Mutational analysis of a minibinder against RsfS

The starting design is a helical minibinder of 71 residues, modelled in complex with the bacterial ribosomal silencing factor RsfS. All structures and outcomes here are computed, and no measurement of affinity supports them.

Target sequence: MNLTLRDTLAVIAEAVSDKKGTEPVFLDLRGVVDYLDVICITSGETSLQNRAVADRVVERLKNCDIIPLSLQGYEDGSWILLDYGAFVVHVMLPELRSFYRLEELWSEGRLITV

Starting binder sequence: MAERVFRELRRRIRRLRDPRRAAYLLSILEFLYRRYRAEGGDPGEFVKIADASIFLEALGREAEEDARRRR

Predicted complex (target, then binder):
Amino acid sequence: MNLTLRDTLAVIAEAVSDKKGTEPVFLDLRGVVDYLDVICITSGETSLQNRAVADRVVERLKNCDIIPLSLQGYEDGSWILLDYGAFVVHVMLPELRSFYRLEELWSEGRLITV
Amino acid sequence: MAERVFRELRRRIRRLRDPRRAAYLLSILEFLYRRYRAEGGDPGEFVKIADASIFLEALGREAEEDARRRR
């Protein structure tokens, strides 16, 4: 049975919540850019929490046979990128999230309620 | 100095083997550079942005893979 995109995002949202990640935003970029379908941006209060959020996302998606292509920024933890190909997950300290304003870069995306 | 750092990082990202990863990293880099220019930022702050691990780790991973192929 194939996991739908919406089901996959729900798994991500639950994993983020399990580790108390905050303010998850999911943007649908299909038809906006050609290099990915969805971006998720969320925050943890510390690098340690960011790594815990990322670990849980990876763990939960692995249970659904969904494996990341790469992880970047994990050791530093201030800005972690989980690249799954069709979607990416950013886990960022709140100050970096506010400083970089990546949601503005992809503001043409449609907000997904998960 | 910021423009030179930007052009060098952009050039290296463009050569990543995975064109999709290159495209999304370039989108981020170009957005941050445009903001730096528009907002009159400190060139040193842009250099710190360019040193972000999401860029450098992607470039480092490809360099490791290239080295293995040459053996």

The binder's second helix forms most of the interface. At one end, its R20 and R21 form salt bridges with target D83, while its Y24 lies against target Y35, L36 and L81. Further along, binder I28, F31, L32, R35 and E39 meet the target's helical region from F99 to W106, joined by I49 from the third helix. The fourth helix brings I54 to target W79, and E57 and R61 to the target segment from L71 to G73. Every mutation below is in the binder, and each trial is compared with the incumbent, the best design up to that point.

1. The first trial combines F31→Y and L32→Y. In the starting design, F31 rests against target R101, E104 and L105, and L32 against target Y100. Following these mutations, the target is predicted to be bound less well than by the incumbent, and neither is kept. Y31 hydrogen-bonds to target E104 and stays on L105, but leaves R101. Y32 hydrogen-bonds to the backbone of target Y100 and also reaches L102. The new bonds may not repay the cost of fitting larger, more polar side chains close together, although the individual effects cannot be separated.

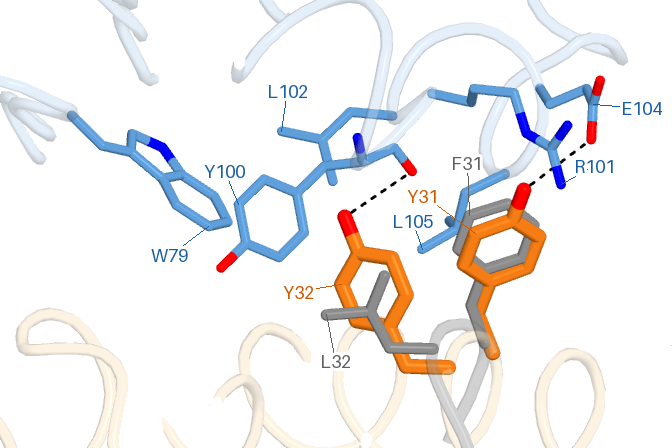
F31→Y and L32→Y near target Y100, R101, L102, E104 and L105, with old side chains in gray, new ones in orange and target residues in blue. Each close-up shows one of several predicted models, with close polar atoms joined by dashes; some don't hold up in repeat predictions, and the text doesn't count them.

2. The next variant carries S27→D, I28→D and R35→K. S27 hydrogen-bonds to target Y35, I28 contacts target W106, and R35 bonds to the backbone of target F99 and Y100. The prediction flags a possible large loss of affinity, and the incumbent stays. The variant cannot be placed reliably on the target, so its contacts are unknown. A carboxylate facing tryptophan is a plausible liability, and lysine offers fewer hydrogen-bond donors than arginine, but any of the mutations could be responsible.

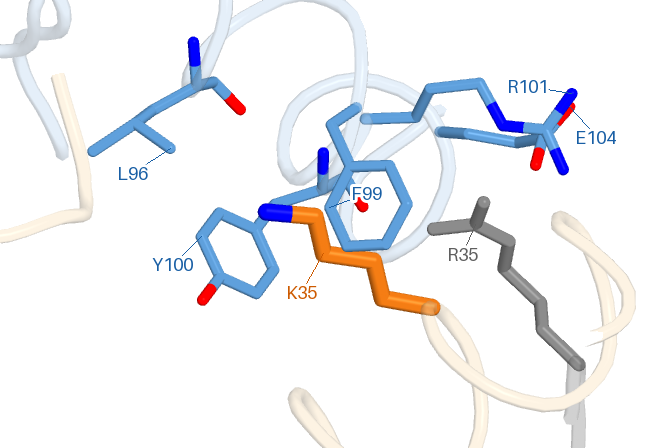
R35→K near target F99, Y100 and R101, with the variant laid onto the earlier design's pose.

3. Y24→T alone replaces the ring that lies against target Y35, L36 and L81. Carrying it, the binder is predicted to be much weaker than the incumbent, and the mutation is discarded. No dependable binding mode emerges. Threonine is short, branched and a modest helix former, and it probably cannot fill the space among these largely nonpolar target side chains.

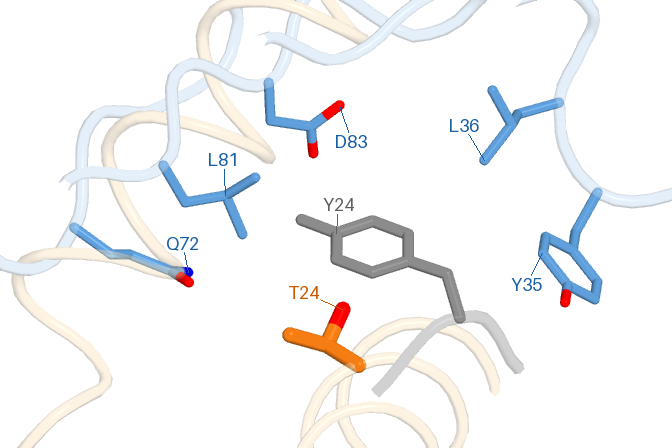
Y24→T near target Y35, L36 and L81, with the variant superimposed on the earlier design's pose.

4. Y24→D changes the same ring, together with L25→E at a residue that only grazes target Q72. Relative to the incumbent, the pair seems in the model to disfavor complex formation, and it is dropped. The binder's placement is again uncertain. Aspartate would put a short, charged side chain near target leucines and the acidic D83, which may be unfavorable, though the part played by E25 is unknown.

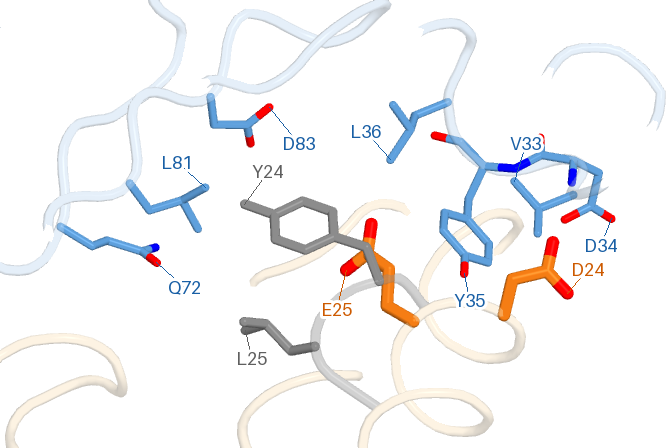
Y24→D and L25→E near target Y35, L36, Q72, L81 and D83, with the variant overlaid on the earlier design's pose.

5. Y24→F removes the hydroxyl from the ring beside target Y35, L36 and L81, while R35→Y replaces the arginine bonded to the backbone of target F99 and Y100. With both, the binder is predicted to bind far less tightly, so the starting design remains the incumbent. The model finds no trustworthy arrangement of the complex. The loss could reflect a need for a polar group at position 24, the removal of the arginine's hydrogen bonds, or both.

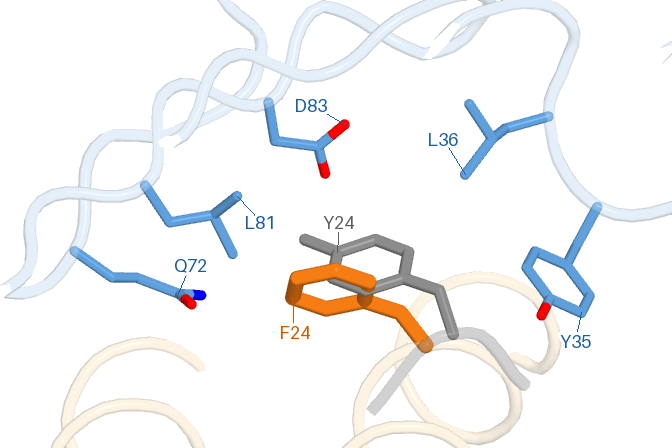
Y24→F near target Y35, L36, L81 and D83, with the variant laid onto the earlier design's pose.

6. This trial joins Y24→H, S27→A and A52→S. Y24 contacts target Y35, L36 and L81, S27 hydrogen-bonds to target Y35, and the loop residue A52 brushes target W79. Against the target, the variant performs better in prediction and becomes the incumbent. H24 keeps the tyrosine's partners, adds target V88 and W106, and hydrogen-bonds to target H90. A27 still touches Y35, and S52 remains marginal. Elsewhere, binder I28 gains target W79 and I54 gains Q72, while I49 leaves F99. The salt bridges to target D83 disappear, and binder D18 comes near that like charge. A compact, polar ring that seats the helix better is a likely explanation, but alanine's preference for helices may also contribute.

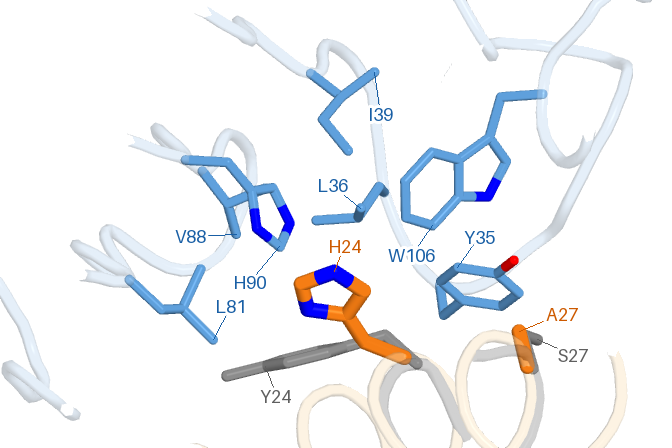
Y24→H and S27→A among target Y35, L36, L81, V88, H90 and W106.

7. D51→E lengthens an acidic residue of the third helix that makes no lasting contact with the target. Following this mutation, the target is expected to be bound about as well as by the incumbent, which is retained. E51 also stays clear of the target, and a hydrogen bond from binder R21 to target S70 appears without evident benefit. Keeping the same charge away from the interface probably changes little.

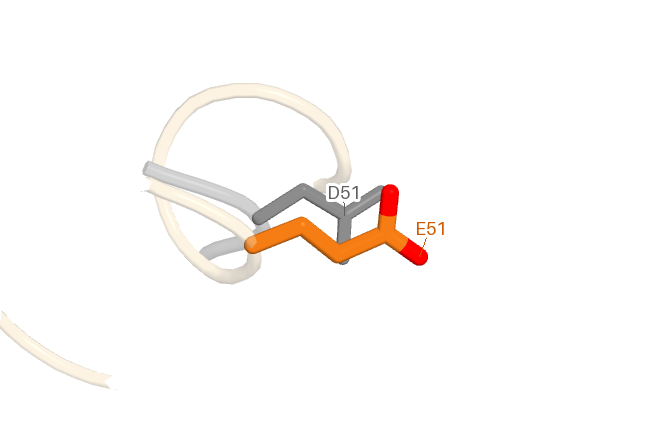
D51→E, with no target residue close enough to be drawn.

8. H24→F exchanges the ring that bonds to target H90 and touches Y35, L36, L81, V88 and W106. The calculation flags a possible loss of affinity, and histidine stays. F24 keeps much of the nonpolar contact, but loses H90 and W106 and now abuts target D83. Because this is a single mutation, it supports a role for histidine itself: the site appears to prefer a small ring that can hydrogen-bond over a purely hydrophobic one.

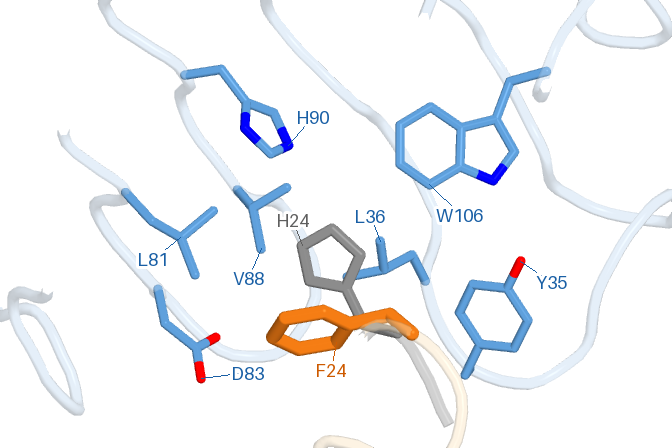
H24→F among target Y35, L36, L81, D83, V88, H90 and W106.

9. R20→I, R21→E and L32→M are made together. In the incumbent, R20 lies along target Y35 and bonds to its backbone, R21 bonds to target Q72, and L32 contacts target Y100. Carrying all three, the binder is probably much weaker according to the model, and none is adopted. Its position on the target is unresolved. Losing both arginines and adding an acid may suit the surroundings of target D83 poorly, but the methionine cannot be excluded as a cause.

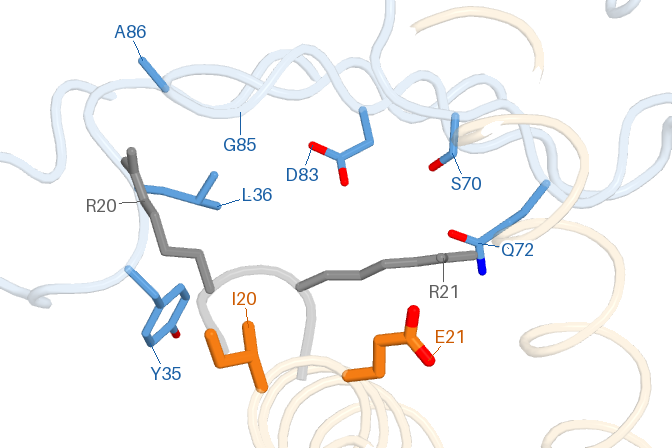
R20→I and R21→E near target Y35, Q72 and D83, with the variant superimposed on the earlier design's pose.

10. The next set is R20→W, E39→D and E57→N. R20 engages target Y35, E39 forms a salt bridge with target R101, and E57 lies against target Q72 while bonding to the backbone of G73. Relative to the incumbent, the set is predicted to strongly disfavor complex formation and is rejected. No reliable complex is obtained. The shorter residues at 39 and 57 may fail to reach their partners, and tryptophan may fit poorly at 20.

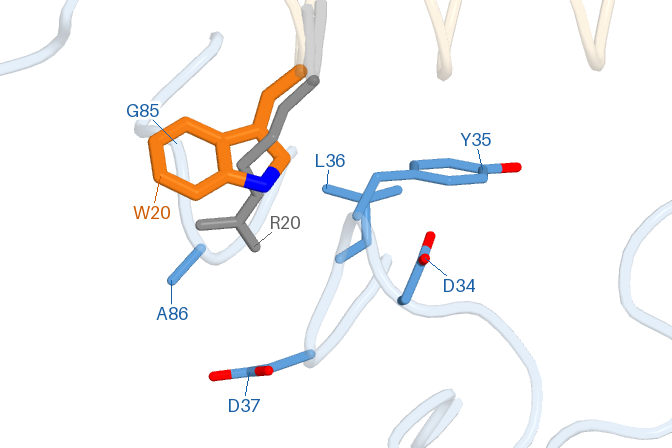
R20→W near target Y35, L36 and G85.

11. R61→Q alters an arginine that bonded to the backbone of target L71 in the starting design but has no persistent contact in the incumbent. With this mutation, the binder appears in the model to bind more tightly, and it becomes the new incumbent. Q61 restores the backbone bond to L71, and binder R21 gains a bond to target S70. The shorter, neutral amide plausibly matches this exposed strand backbone better than a long, flexible arginine.

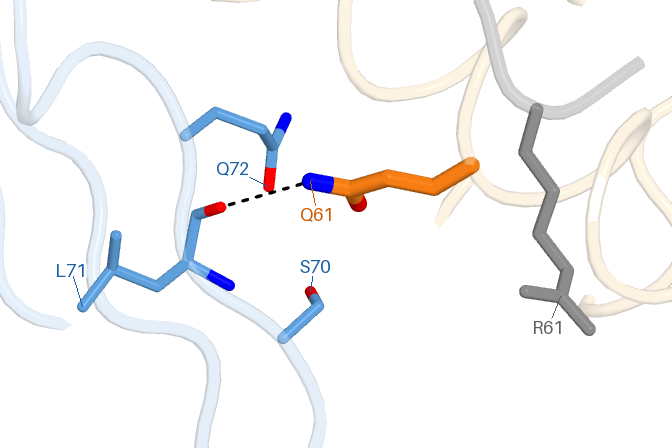
R61→Q beside target S70, L71 and Q72.

12. E57→V replaces the glutamate that rests against target Q72 and bonds to the backbone of G73. Against the target, this variant is computed to perform worse than the incumbent, so glutamate is kept. V57 only skims G73. Binder R21 also loses its bonds to target S70 and Q72, and the backbone of binder I54 loses its bond to Q72. The long, polar glutamate therefore seems to support a wider network that valine cannot maintain.

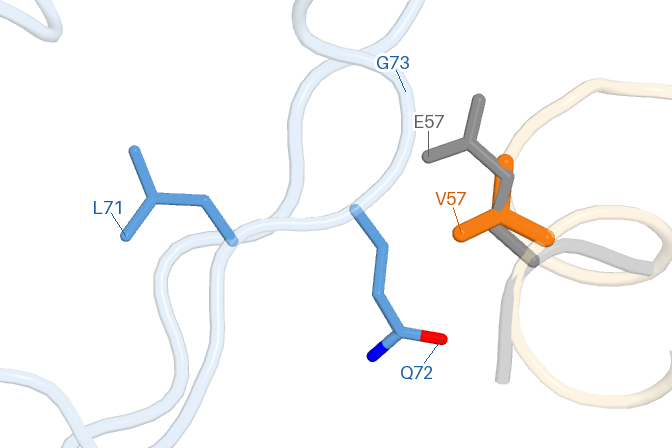
E57→V beside target L71, Q72 and G73.

13. H24→E and A27→E change the histidine bonded to target H90 and the alanine a turn away, both of which touch target Y35. Following these mutations, the target is predicted to be bound far less well, and the incumbent stands. E24 retains the bond to H90 and most neighbors, though not L81, and E27 bonds to Y35. Binder Q61 gains a bond to target Q72 as I54 loses one. These contacts alone hardly explain so large a loss. One possibility is the cost of removing water from adjacent, mutually repelling carboxylates on a largely nonpolar surface.

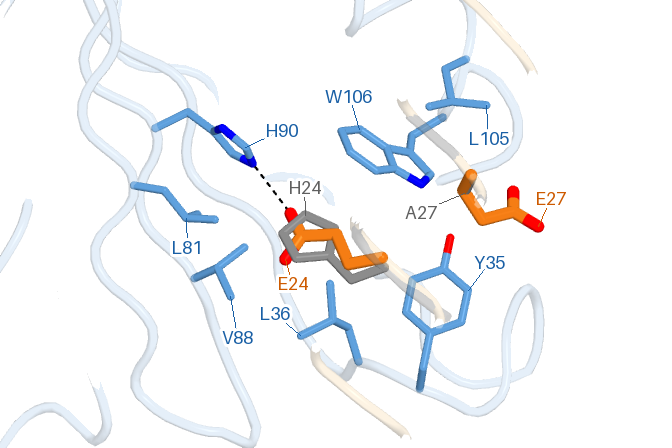
H24→E and A27→E among target Y35, L36, L81, V88, H90 and W106.

14. S53→P acts at the start of the fourth helix, where serine makes only glancing contact with target Q72, G73 and D76. The prediction flags a possible gain in affinity, and the variant becomes the incumbent. P53 settles against target D76. Proline is well tolerated in the first turn of a helix, and it may stiffen this junction while presenting its ring to the target loop.

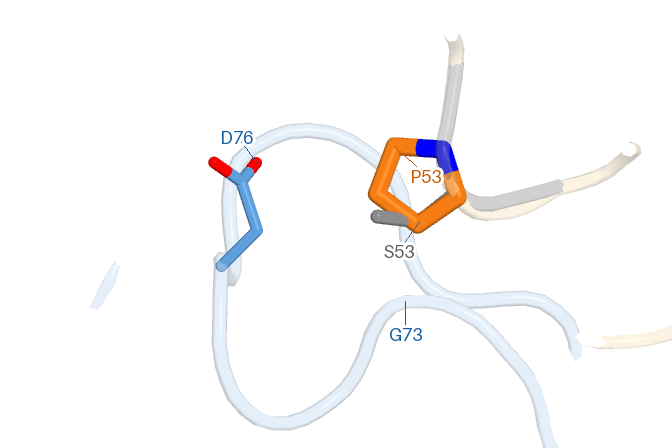
S53→P beside target G73 and D76.

15. F31→Y is now paired with G60→L. F31 contacts target R101, L102, E104 and L105, whereas G60 has no regular target partner. Carrying both, the binder is predicted to be stronger than the incumbent, and both go forward. Y31 gives up E104, keeps the other contacts, and hydrogen-bonds to the backbone of target Y100 and R101. L60 makes no sustained contact, but replacing glycine may stabilize its helix. Either mutation could account for the gain. In trial 1, Y31 had a tyrosine neighbor and bonded to E104 instead, so its value may depend on context.

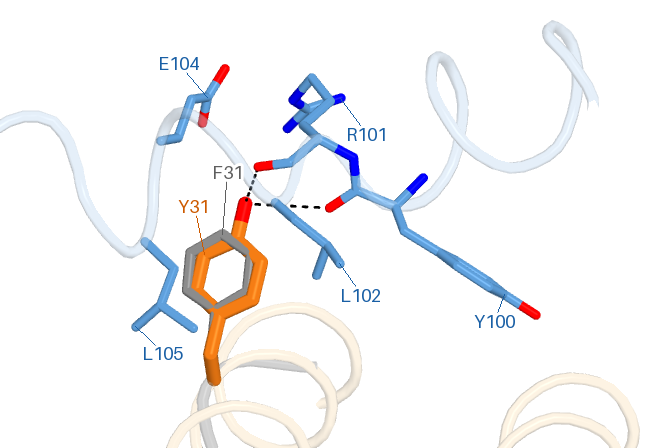
F31→Y beside target Y100, R101, L102, E104 and L105.

16. R35→F replaces the arginine that bonds to the backbone of target F99 and Y100 while lying near the like-charged R101. Relative to the incumbent, the mutation is predicted to disfavor complex formation, and it is not kept. F35 lies against F99 and Y100, and binder L32 gains contact with target W79. The backbone bonds are gone, however, which suggests that they are worth more than the added nonpolar contact and the relief of charge repulsion.

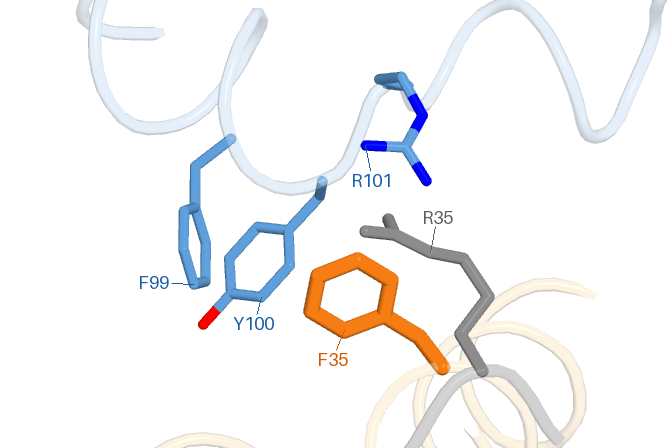
R35→F beside target F99, Y100 and R101.

17. L25→F and L32→M alter leucines that respectively graze target Q72 and L81 and rest against target Y100. With this pair, the binder is predicted to bind much less tightly, and the incumbent is unchanged. F25 engages L81, M32 adds target F99, binder I28 reaches L102, and binder Y31 gains contact and a hydrogen bond with E104. Meanwhile, binder R21 loses its bonds to target S70 and Q72, and A27 leaves target Y35. The new side chains may shift the helix away from its established partners, although neither is tested alone.

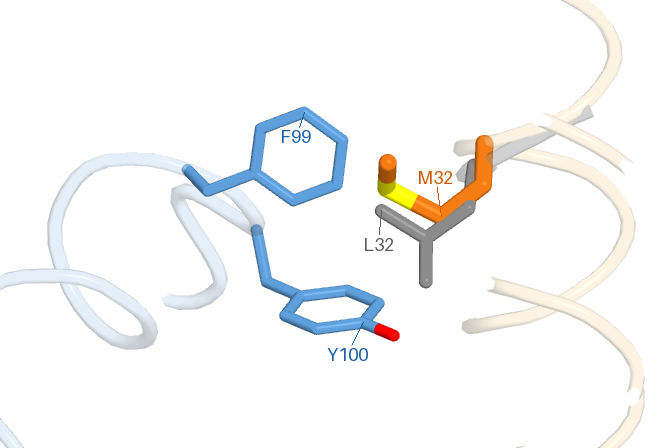
L32→M beside target F99 and Y100.

The best design overall is the one from trial 15, which carries Y24→H, S27→A, F31→Y, A52→S, S53→P, G60→L and R61→Q. It is predicted to bind far better than the starting design, and its interface is modelled with confidence.

Final binder sequence: MAERVFRELRRRIRRLRDPRRAAHLLAILEYLYRRYRAEGGDPGEFVKIADSPIFLEALLQEAEEDARRRR

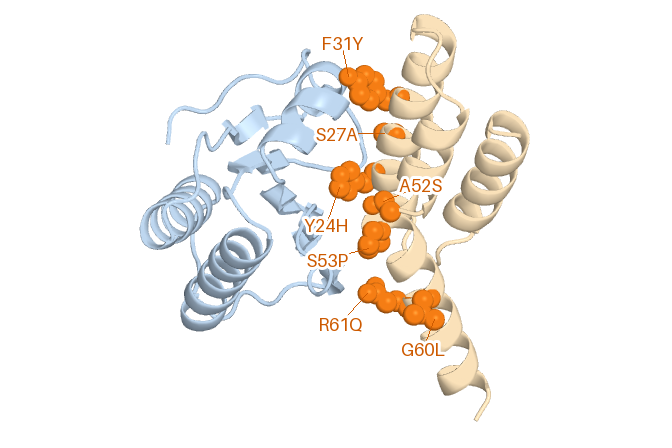
The final complex, with the target in pale blue, the binder in pale orange and the side chains that differ from the start as orange spheres.

The predictions favor a binder whose second helix places histidine at position 24, enclosed by target Y35, L36, L81, V88 and W106 and bonded to H90. Around it, the best design has a small alanine at 27 and aliphatic residues at 28 and 32 facing target W79, W106 and Y100, though these positions are never varied alone. Near the target's helical region, the predictions favor arginine at 35 for its backbone hydrogen bonds, with an aromatic ring at 31 and binder E39 paired with target R101. Along the target segment from S70 to D76, they favor proline at 53, glutamate at 57 and glutamine at 61, accompanied by the hydrogen bonds of binder R21.

The predictions disfavor threonine or phenylalanine at 24, and trading the hydrogen-bonding side chains at 35 or 57 for hydrophobic ones. On the weaker evidence of combined mutations, they also argue against acids at 24, 25, 27 and 28, replacing the arginines at 20 and 21, and exchanging the leucines at 25 and 32 for longer or bulkier residues.